A binder for this site on the Alkalimonas [ribosomal protein bS18]-alanine N-acetyltransferase had to cover aromatic side chains interspersed with charged ones, burying nonpolar surface without stranding a charge. The binding outcomes below rest on computed structures, and neither was measured.

Target sequence: MLTIKPLTAAQLPDILSIEQQAAFAPWSLALFESCLAEDYFNFVLWDKDKLCGYYLAQQVLDEASLFNIVVAPAEQGKGFGRTLLQHMLQQAKQQYCHQVWLEVRASNTAAIALYQSAGFELTGRRKNYYQSSAGADDALVMSLKLSVS

Starting nanobody: QVQLVESGGGLVQAGDSLTLSCAASGRSILIYTMGWFRQHPGKEREFVASINGATGSTYYADSVKGRFTISRDDVKNMVYLQMNSLKPEDTAVYYCAAGNLILGGDNAEYYDYWGQGTQVTVSS

Predicted complex (target, then binder):
Amino acid sequence: MLTIKPLTAAQLPDILSIEQQAAFAPWSLALFESCLAEDYFNFVLWDKDKLCGYYLAQQVLDEASLFNIVVAPAEQGKGFGRTLLQHMLQQAKQQYCHQVWLEVRASNTAAIALYQSAGFELTGRRKNYYQSSAGADDALVMSLKLSVS
Amino acid sequence: QVQLVESGGGLVQAGDSLTLSCAASGRSILIYTMGWFRQHPGKEREFVASINGATGSTYYADSVKGRFTISRDDVKNMVYLQMNSLKPEDTAVYYCAAGNLILGGDNAEYYDYWGQGTQVTVSS
């Protein structure tokens, strides 16, 4: 039974473990804690008692930004990324946001495909934005216009 | 709302080094892209450097690459600009700014919070 519920501080230990395993550039505890403010809407996907994934997003005026979306490695390949993304878009629409923004590594072809299938369009590119010992990677800025609800 | 206060400006000679500091309060710098901008006399503000709060990724204007380094201290909620090999052309008022974590970068319009600025003067 899949449920999506607000992310609270109680989940942060498990989320940090997943973040370290799954994320390309894992967020710190301090960053997660900073997102527990009222201008954020953050949610966790559960399969019964199992934490499968999460997202963190911010609303400023009538625009939303998706800052982080992660599926636990053991739960990948089950469509949970799409499930979380669709939930985030519906939350933004219910809050009267007219546009959603995100940023993605240019090399993350699976995420880009997911975002494009949801209607996101490329709106910008930052060359060599991501730096690592393996080299540089561009950042793509993508956006989706939401219909007025 | 984040509040930003710059410090460390002054008069130096060409070739010198200088470190600017930006103290942030009210909100964590981790949720912003933090930037340094500068304004030469009679000109519009121009981008100098930025650092993404979440990833730590940095970006620099071509005119300062290799000479300037942006960094941060998440515990003290501070952003720094190390300026090496200073030139008279670097003379400007330097501003610390906080912008949208995604949209922030080299475009000042995406920065919502600004400090009051600190003067840097580089004599020949």

Numbering runs sequentially along each chain, without an antibody scheme. Substitutions were always in the binder, and the residues they touched belong to the target. Initially, CDR1 lay against the target's Ala30, Leu31, Ser34 and Asp39, CDR2 against Trp27 and Tyr129, and CDR3 against Phe67, Trp101 and Arg126.

The first variant changed glycine 105 to leucine, at a CDR3 position with no steady contact. Predicted affinity improved over the starting design. Leucine lay against Arg126 and Tyr129, and the added burial probably outweighed the hydrogen bonds lost from the binder's Asn52 and Leu103. This became the running best.

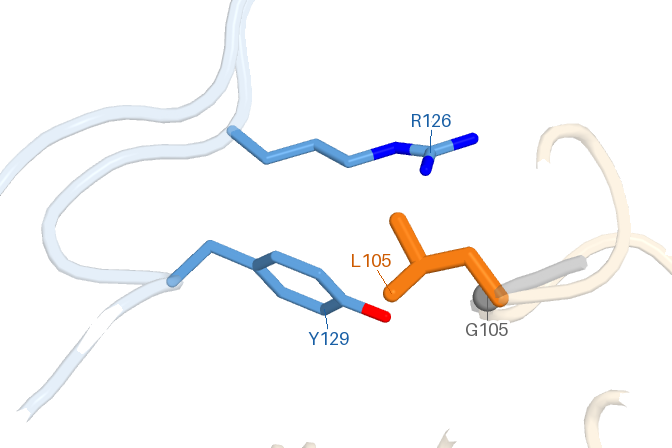
Glycine 105 to leucine beside the target's Arg126 and Tyr129, with the old residue gray, the new orange and the target blue. Here and below, any dashes link polar atoms that lie close in one sampled model; the discussion ignores those that don't recur across predictions.

The next variant combined isoleucine 31 to lysine, asparagine 52 to valine, alanine 54 to isoleucine and serine 57 to leucine. Ile31 had touched Ser34 and Tyr40, Asn52 and Ala54 had only grazed the target, and Ser57 had hydrogen-bonded to the Tyr129 backbone. The predicted change in binding was a large decrease. No reliable complex emerged, so no single substitution could be blamed.

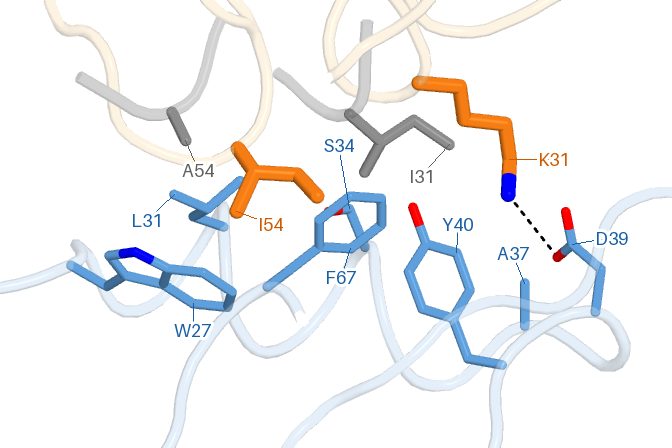
Isoleucine 31 to lysine and alanine 54 to isoleucine, with the target's Trp27, Leu31, Ser34 and Tyr40.

Leucine 30 to arginine altered a CDR1 residue resting on helical Ala30 and Leu31. It sharply reduced predicted binding. The binder could not be placed with confidence, perhaps because this nonpolar patch offered the charge no partner.

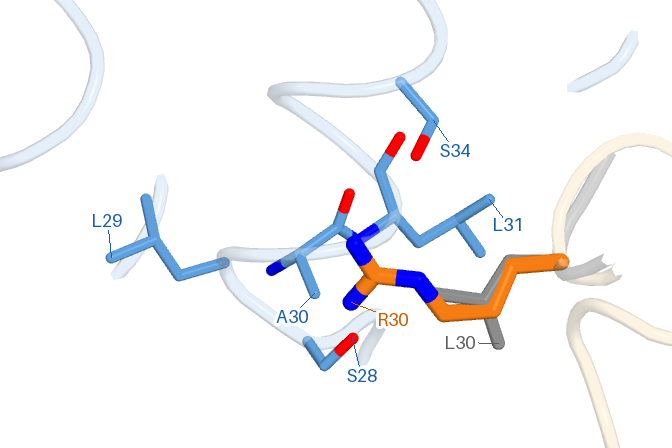
Leucine 30 to arginine, laid onto the earlier pose, beside the target's Ala30 and Leu31.

Alanine 54 to threonine, serine 57 to arginine, leucine 101 to glutamine and leucine 105 to valine came together. The old residues had respectively brushed Trp27 and Leu31, bonded to Tyr129, touched Phe67, and met Arg126 and Tyr129. Predicted affinity fell far below the running best. The binding mode was uncertain, although polar glutamine facing Phe67 was one plausible liability.

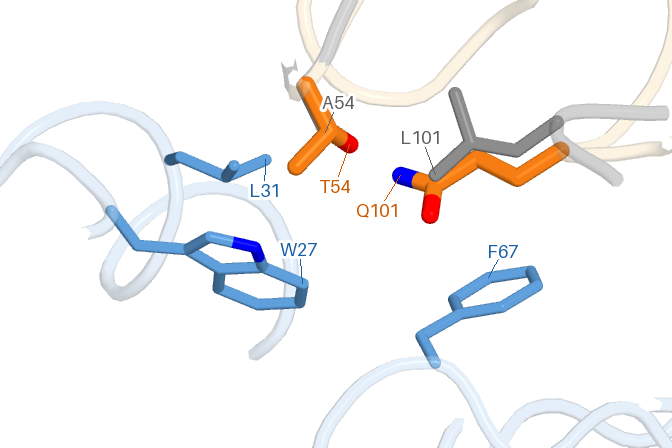
Alanine 54 to threonine and leucine 101 to glutamine, laid onto the earlier pose, with the target's Trp27, Leu31 and Phe67.

Arginine 27 to methionine was paired with isoleucine 31 to valine. Arg27 had formed a salt bridge with Asp39, while Ile31 touched Ser34 and Tyr40. A large decrease in binding was computed. Valine kept its contacts and the binder's Ser28 bonded to Ser34, but methionine found no steady partner, making the lost salt bridge the likelier cause.

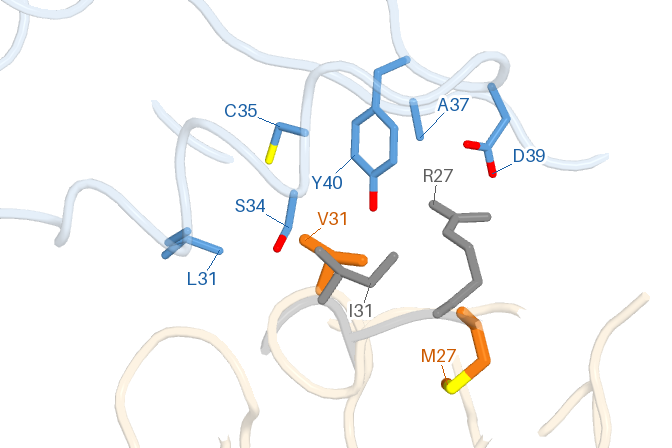
Isoleucine 31 to valine and arginine 27 to methionine, with the target's Ser34, Asp39 and Tyr40.

Leucine 103 to valine shortened a CDR3 side chain lying on the target's Trp101. In this binder, it reduced predicted binding. Valine still reached the ring and hydrogen bonds appeared elsewhere, so the contacts did not explain the loss.

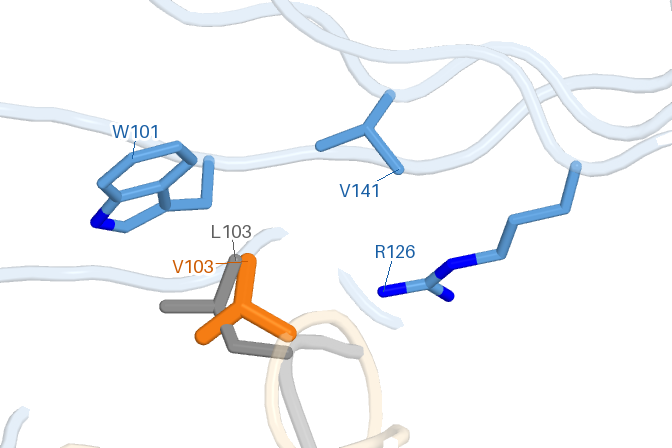
Leucine 103 to valine, with the target's Trp101, Arg126 and Val141.

Another variant carried alanine 54 to arginine, serine 57 to valine, leucine 101 to tryptophan and tyrosine 110 to arginine. Ala54 had skimmed Trp27 and Leu31, Ser57 had bonded to Tyr129, Leu101 had touched Phe67, and Tyr110 had no steady partner. Predicted affinity improved over the running best. Arg54 formed a salt bridge with Glu103 and Arg110 with Glu63, tryptophan spanned Trp27, Leu31 and Phe67, and valine stayed against Tyr129. Charge pairing and wider burial may both have contributed, and all four substitutions were kept.

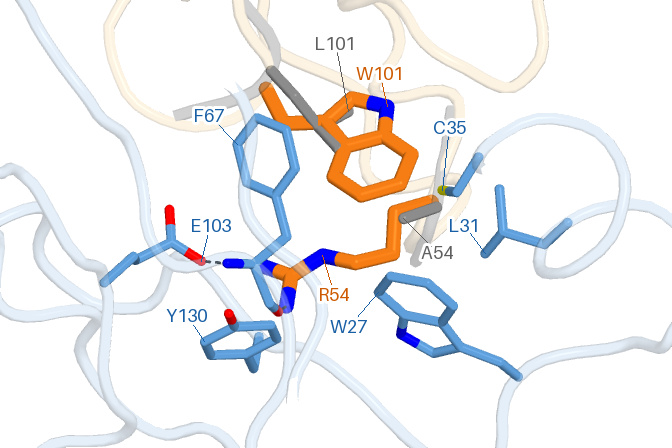
Leucine 101 to tryptophan and alanine 54 to arginine, with the target's Trp27, Leu31, Phe67 and Glu103.

Leucine 30 to phenylalanine enlarged a residue that now touched only Ala30. The predicted change was a steep decrease in binding. The ring reached no new partner and may have fitted the helix poorly.

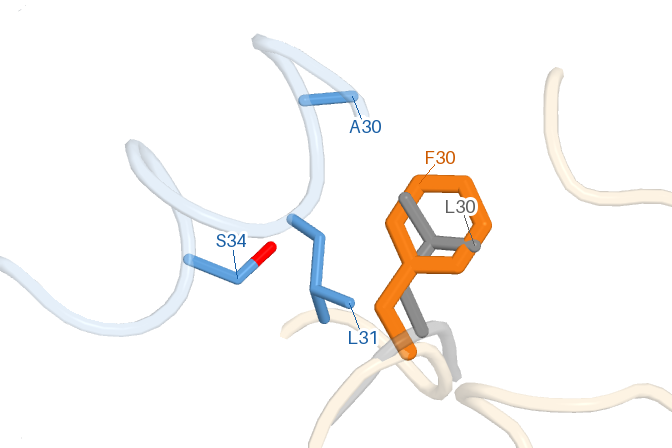
Leucine 30 to phenylalanine, with the target's Ala30, Leu31 and Ser34.

Leucine 30 to tyrosine placed a different ring at the same Ala30 contact. It reduced predicted binding, though less severely. Tyrosine reached Leu31 as well, yet the position appeared to suit an aliphatic side chain better than either ring.

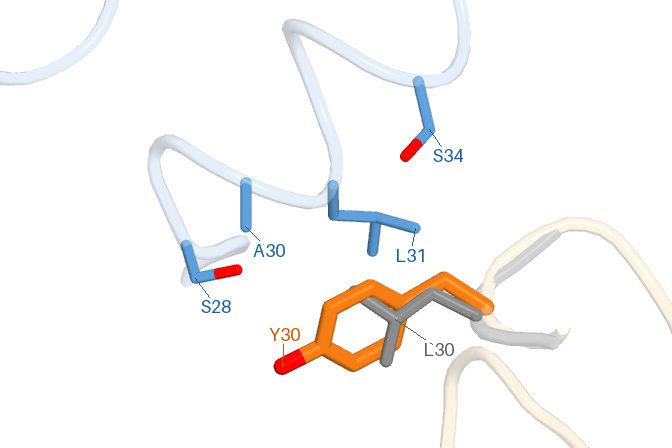
Leucine 30 to tyrosine, with the target's Ala30, Leu31 and Ser34.

Serine 28 to asparagine, leucine 30 to tyrosine, asparagine 52 to arginine and leucine 103 to glutamate followed as a group. The old residues had respectively grazed Ser34, touched Ala30, hydrogen-bonded to Tyr129 and rested on the target's Trp101. Predicted affinity diminished greatly against the running best. No dependable arrangement was found. Tyrosine had already been unfavorable alone, and a carboxylate against tryptophan may have added to the cost.

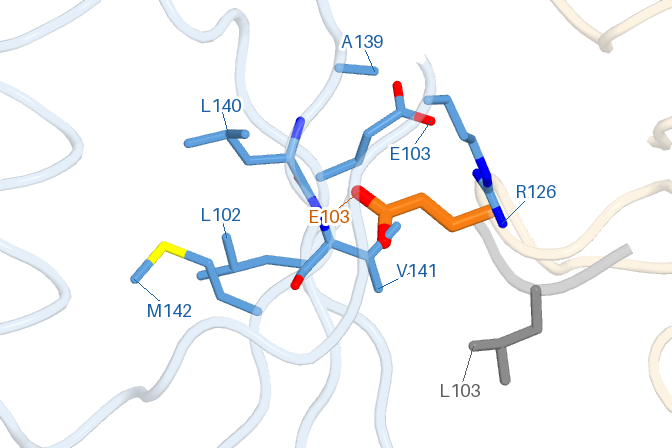
Leucine 103 to glutamate, laid onto the earlier pose, with the target's Glu103, Arg126 and Val141.

Leucine 105 to glycine removed a side chain now touching Arg126. Essentially no change in binding was computed. Glycine made no steady contact, while the binder's Tyr59 met Tyr129. Leucine's earlier benefit apparently depended on its surroundings, but it remained in the running best.

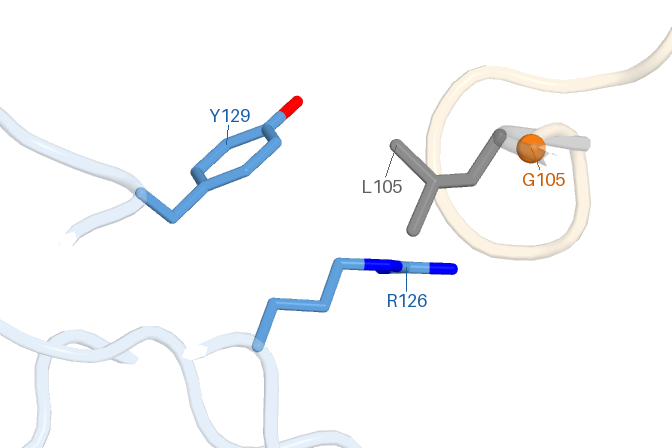
Leucine 105 to glycine, with the target's Arg126 and Tyr129.

Tryptophan 101 to leucine reversed the binder substitution that spanned Trp27, Leu31 and Phe67. It weakened predicted binding. Leucine retained only Phe67, which isolated a contribution from tryptophan, probably through its broader nonpolar face.

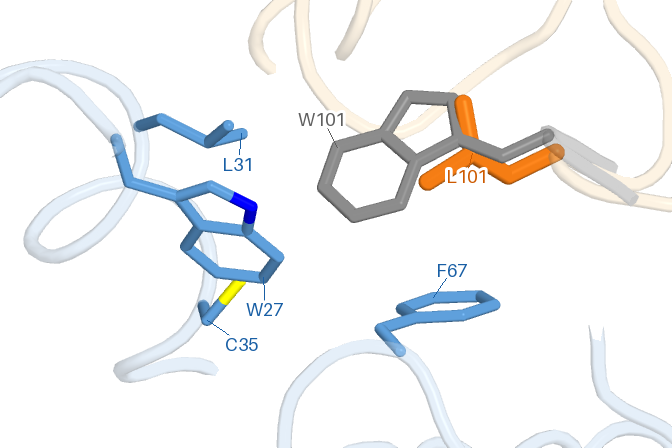
Tryptophan 101 to leucine, with the target's Trp27, Leu31 and Phe67.

Asparagine 100 to arginine replaced a CDR3 residue that hydrogen-bonded to Ser65 and touched Phe67. Modelled affinity dropped far below the running best. Arginine reached Val60 and paired with Glu63, but the original contacts vanished, as did the backbone bond from the binder's Ile102 to Arg126. The salt bridge apparently could not pay for a disturbed loop.

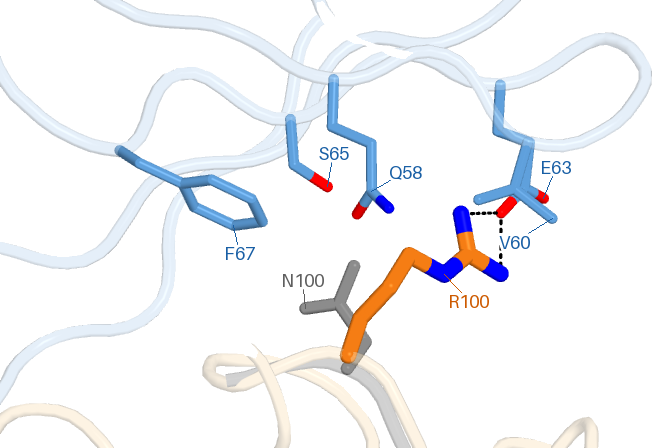
Asparagine 100 to arginine, with the target's Val60, Glu63, Ser65 and Phe67.

Asparagine 52 to serine accompanied aspartate 112 to tyrosine. Asn52 had hydrogen-bonded to Tyr129, and Asp112 had scarcely reached Val60. The predicted change was a large increase in binding. Serine kept the bond and also nestled against Tyr129, while tyrosine covered Val60, probably a better match for that nonpolar residue than a carboxylate. Their separate contributions were unresolved, and both were carried forward.

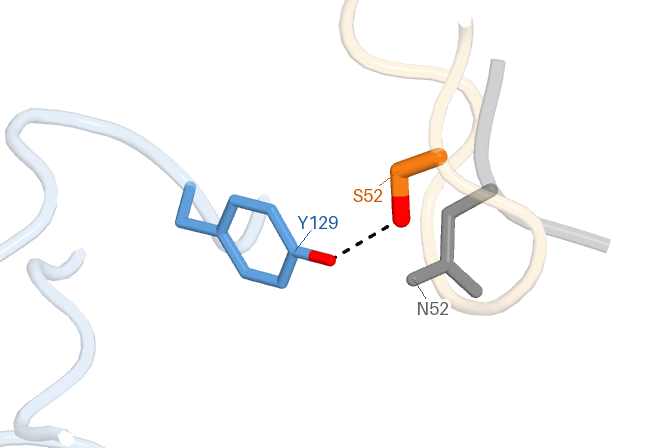
Asparagine 52 to serine beside the target's Tyr129.

Threonine 55 to isoleucine was combined with isoleucine 102 to leucine. Thr55 had bonded to the Tyr129 backbone and touched Tyr129 and Tyr130, while Ile102 lay among Phe67, Trp101, Leu102 and Glu103. The pair greatly reduced predicted binding. Position 55 lost its hydrogen bond, position 102 traded Phe67 for Ser65, and the binder's Asn100 no longer bonded to Ser65. Either the missing hydroxyl or the altered branching could have been responsible.

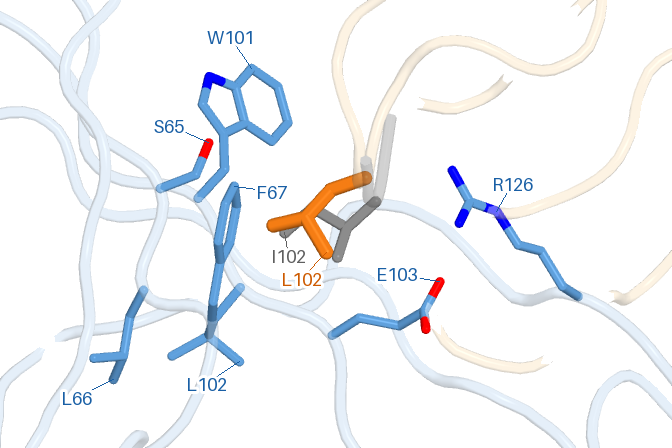
Isoleucine 102 to leucine, with the target's Ser65, Phe67, Trp101 and Arg126.

Arginine 27 to leucine came with valine 57 to isoleucine, at positions engaging Asp39 and Tyr129 respectively. Predicted affinity was far lower than for the running best. Isoleucine still touched Tyr129, but leucine had no steady partner, and the binder's Ser52 and Arg54 lost hydrogen bonds. Removing the Asp39 salt bridge was again suspect, although crowding in CDR2 was also possible.

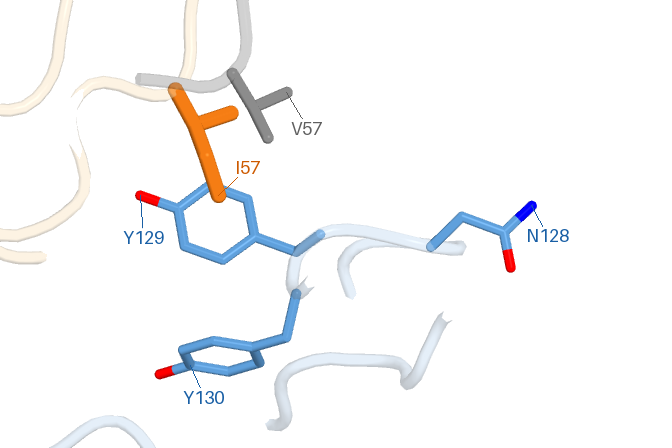
Valine 57 to isoleucine, with the target's Asn128, Tyr129 and Tyr130.

The best design overall carried Ser52, Arg54, Val57, Trp101, Leu105, Arg110 and Tyr112. Its interface was confidently modelled, and it was predicted to bind far better than the starting nanobody.

Final sequence: QVQLVESGGGLVQAGDSLTLSCAASGRSILIYTMGWFRQHPGKEREFVASISGRTGVTYYADSVKGRFTISRDDVKNMVYLQMNSLKPEDTAVYYCAAGNWILGLDNAERYYYWGQGTQVTVSS

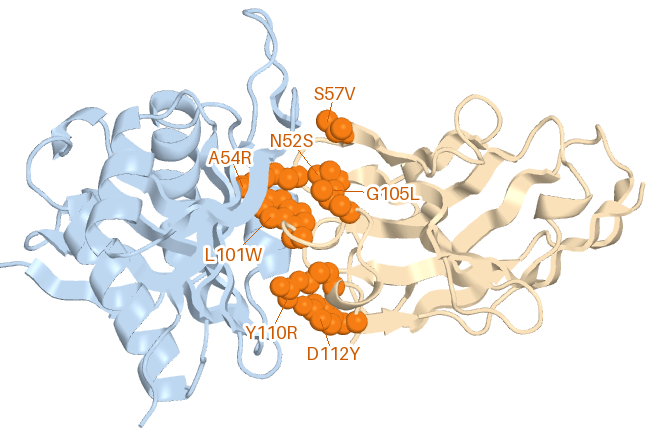
The final complex, with the target pale blue, the binder pale orange and the changed side chains as orange spheres.

The predictions favored a nonpolar CDR3 core, with tryptophan at binder position 101 covering the target's Trp27, Leu31 and Phe67, and Ile102 and Leu103 against the target's Trp101. Leucine was preferred at binder position 30 and asparagine at 100, whereas leucine at 105 became dispensable. Evidence from combined substitutions supported arginines at 27, 54 and 110 facing Asp39, Glu103 and Glu63, small hydroxyl side chains at 52 and 55 bonding to Tyr129, and tyrosine at 112 over Val60. The predictions disfavored rings or arginine at position 30, smaller side chains at 101 and 103, pairs of substitutions that removed Arg27, and a new salt bridge from position 100 gained at the expense of existing hydrogen bonds.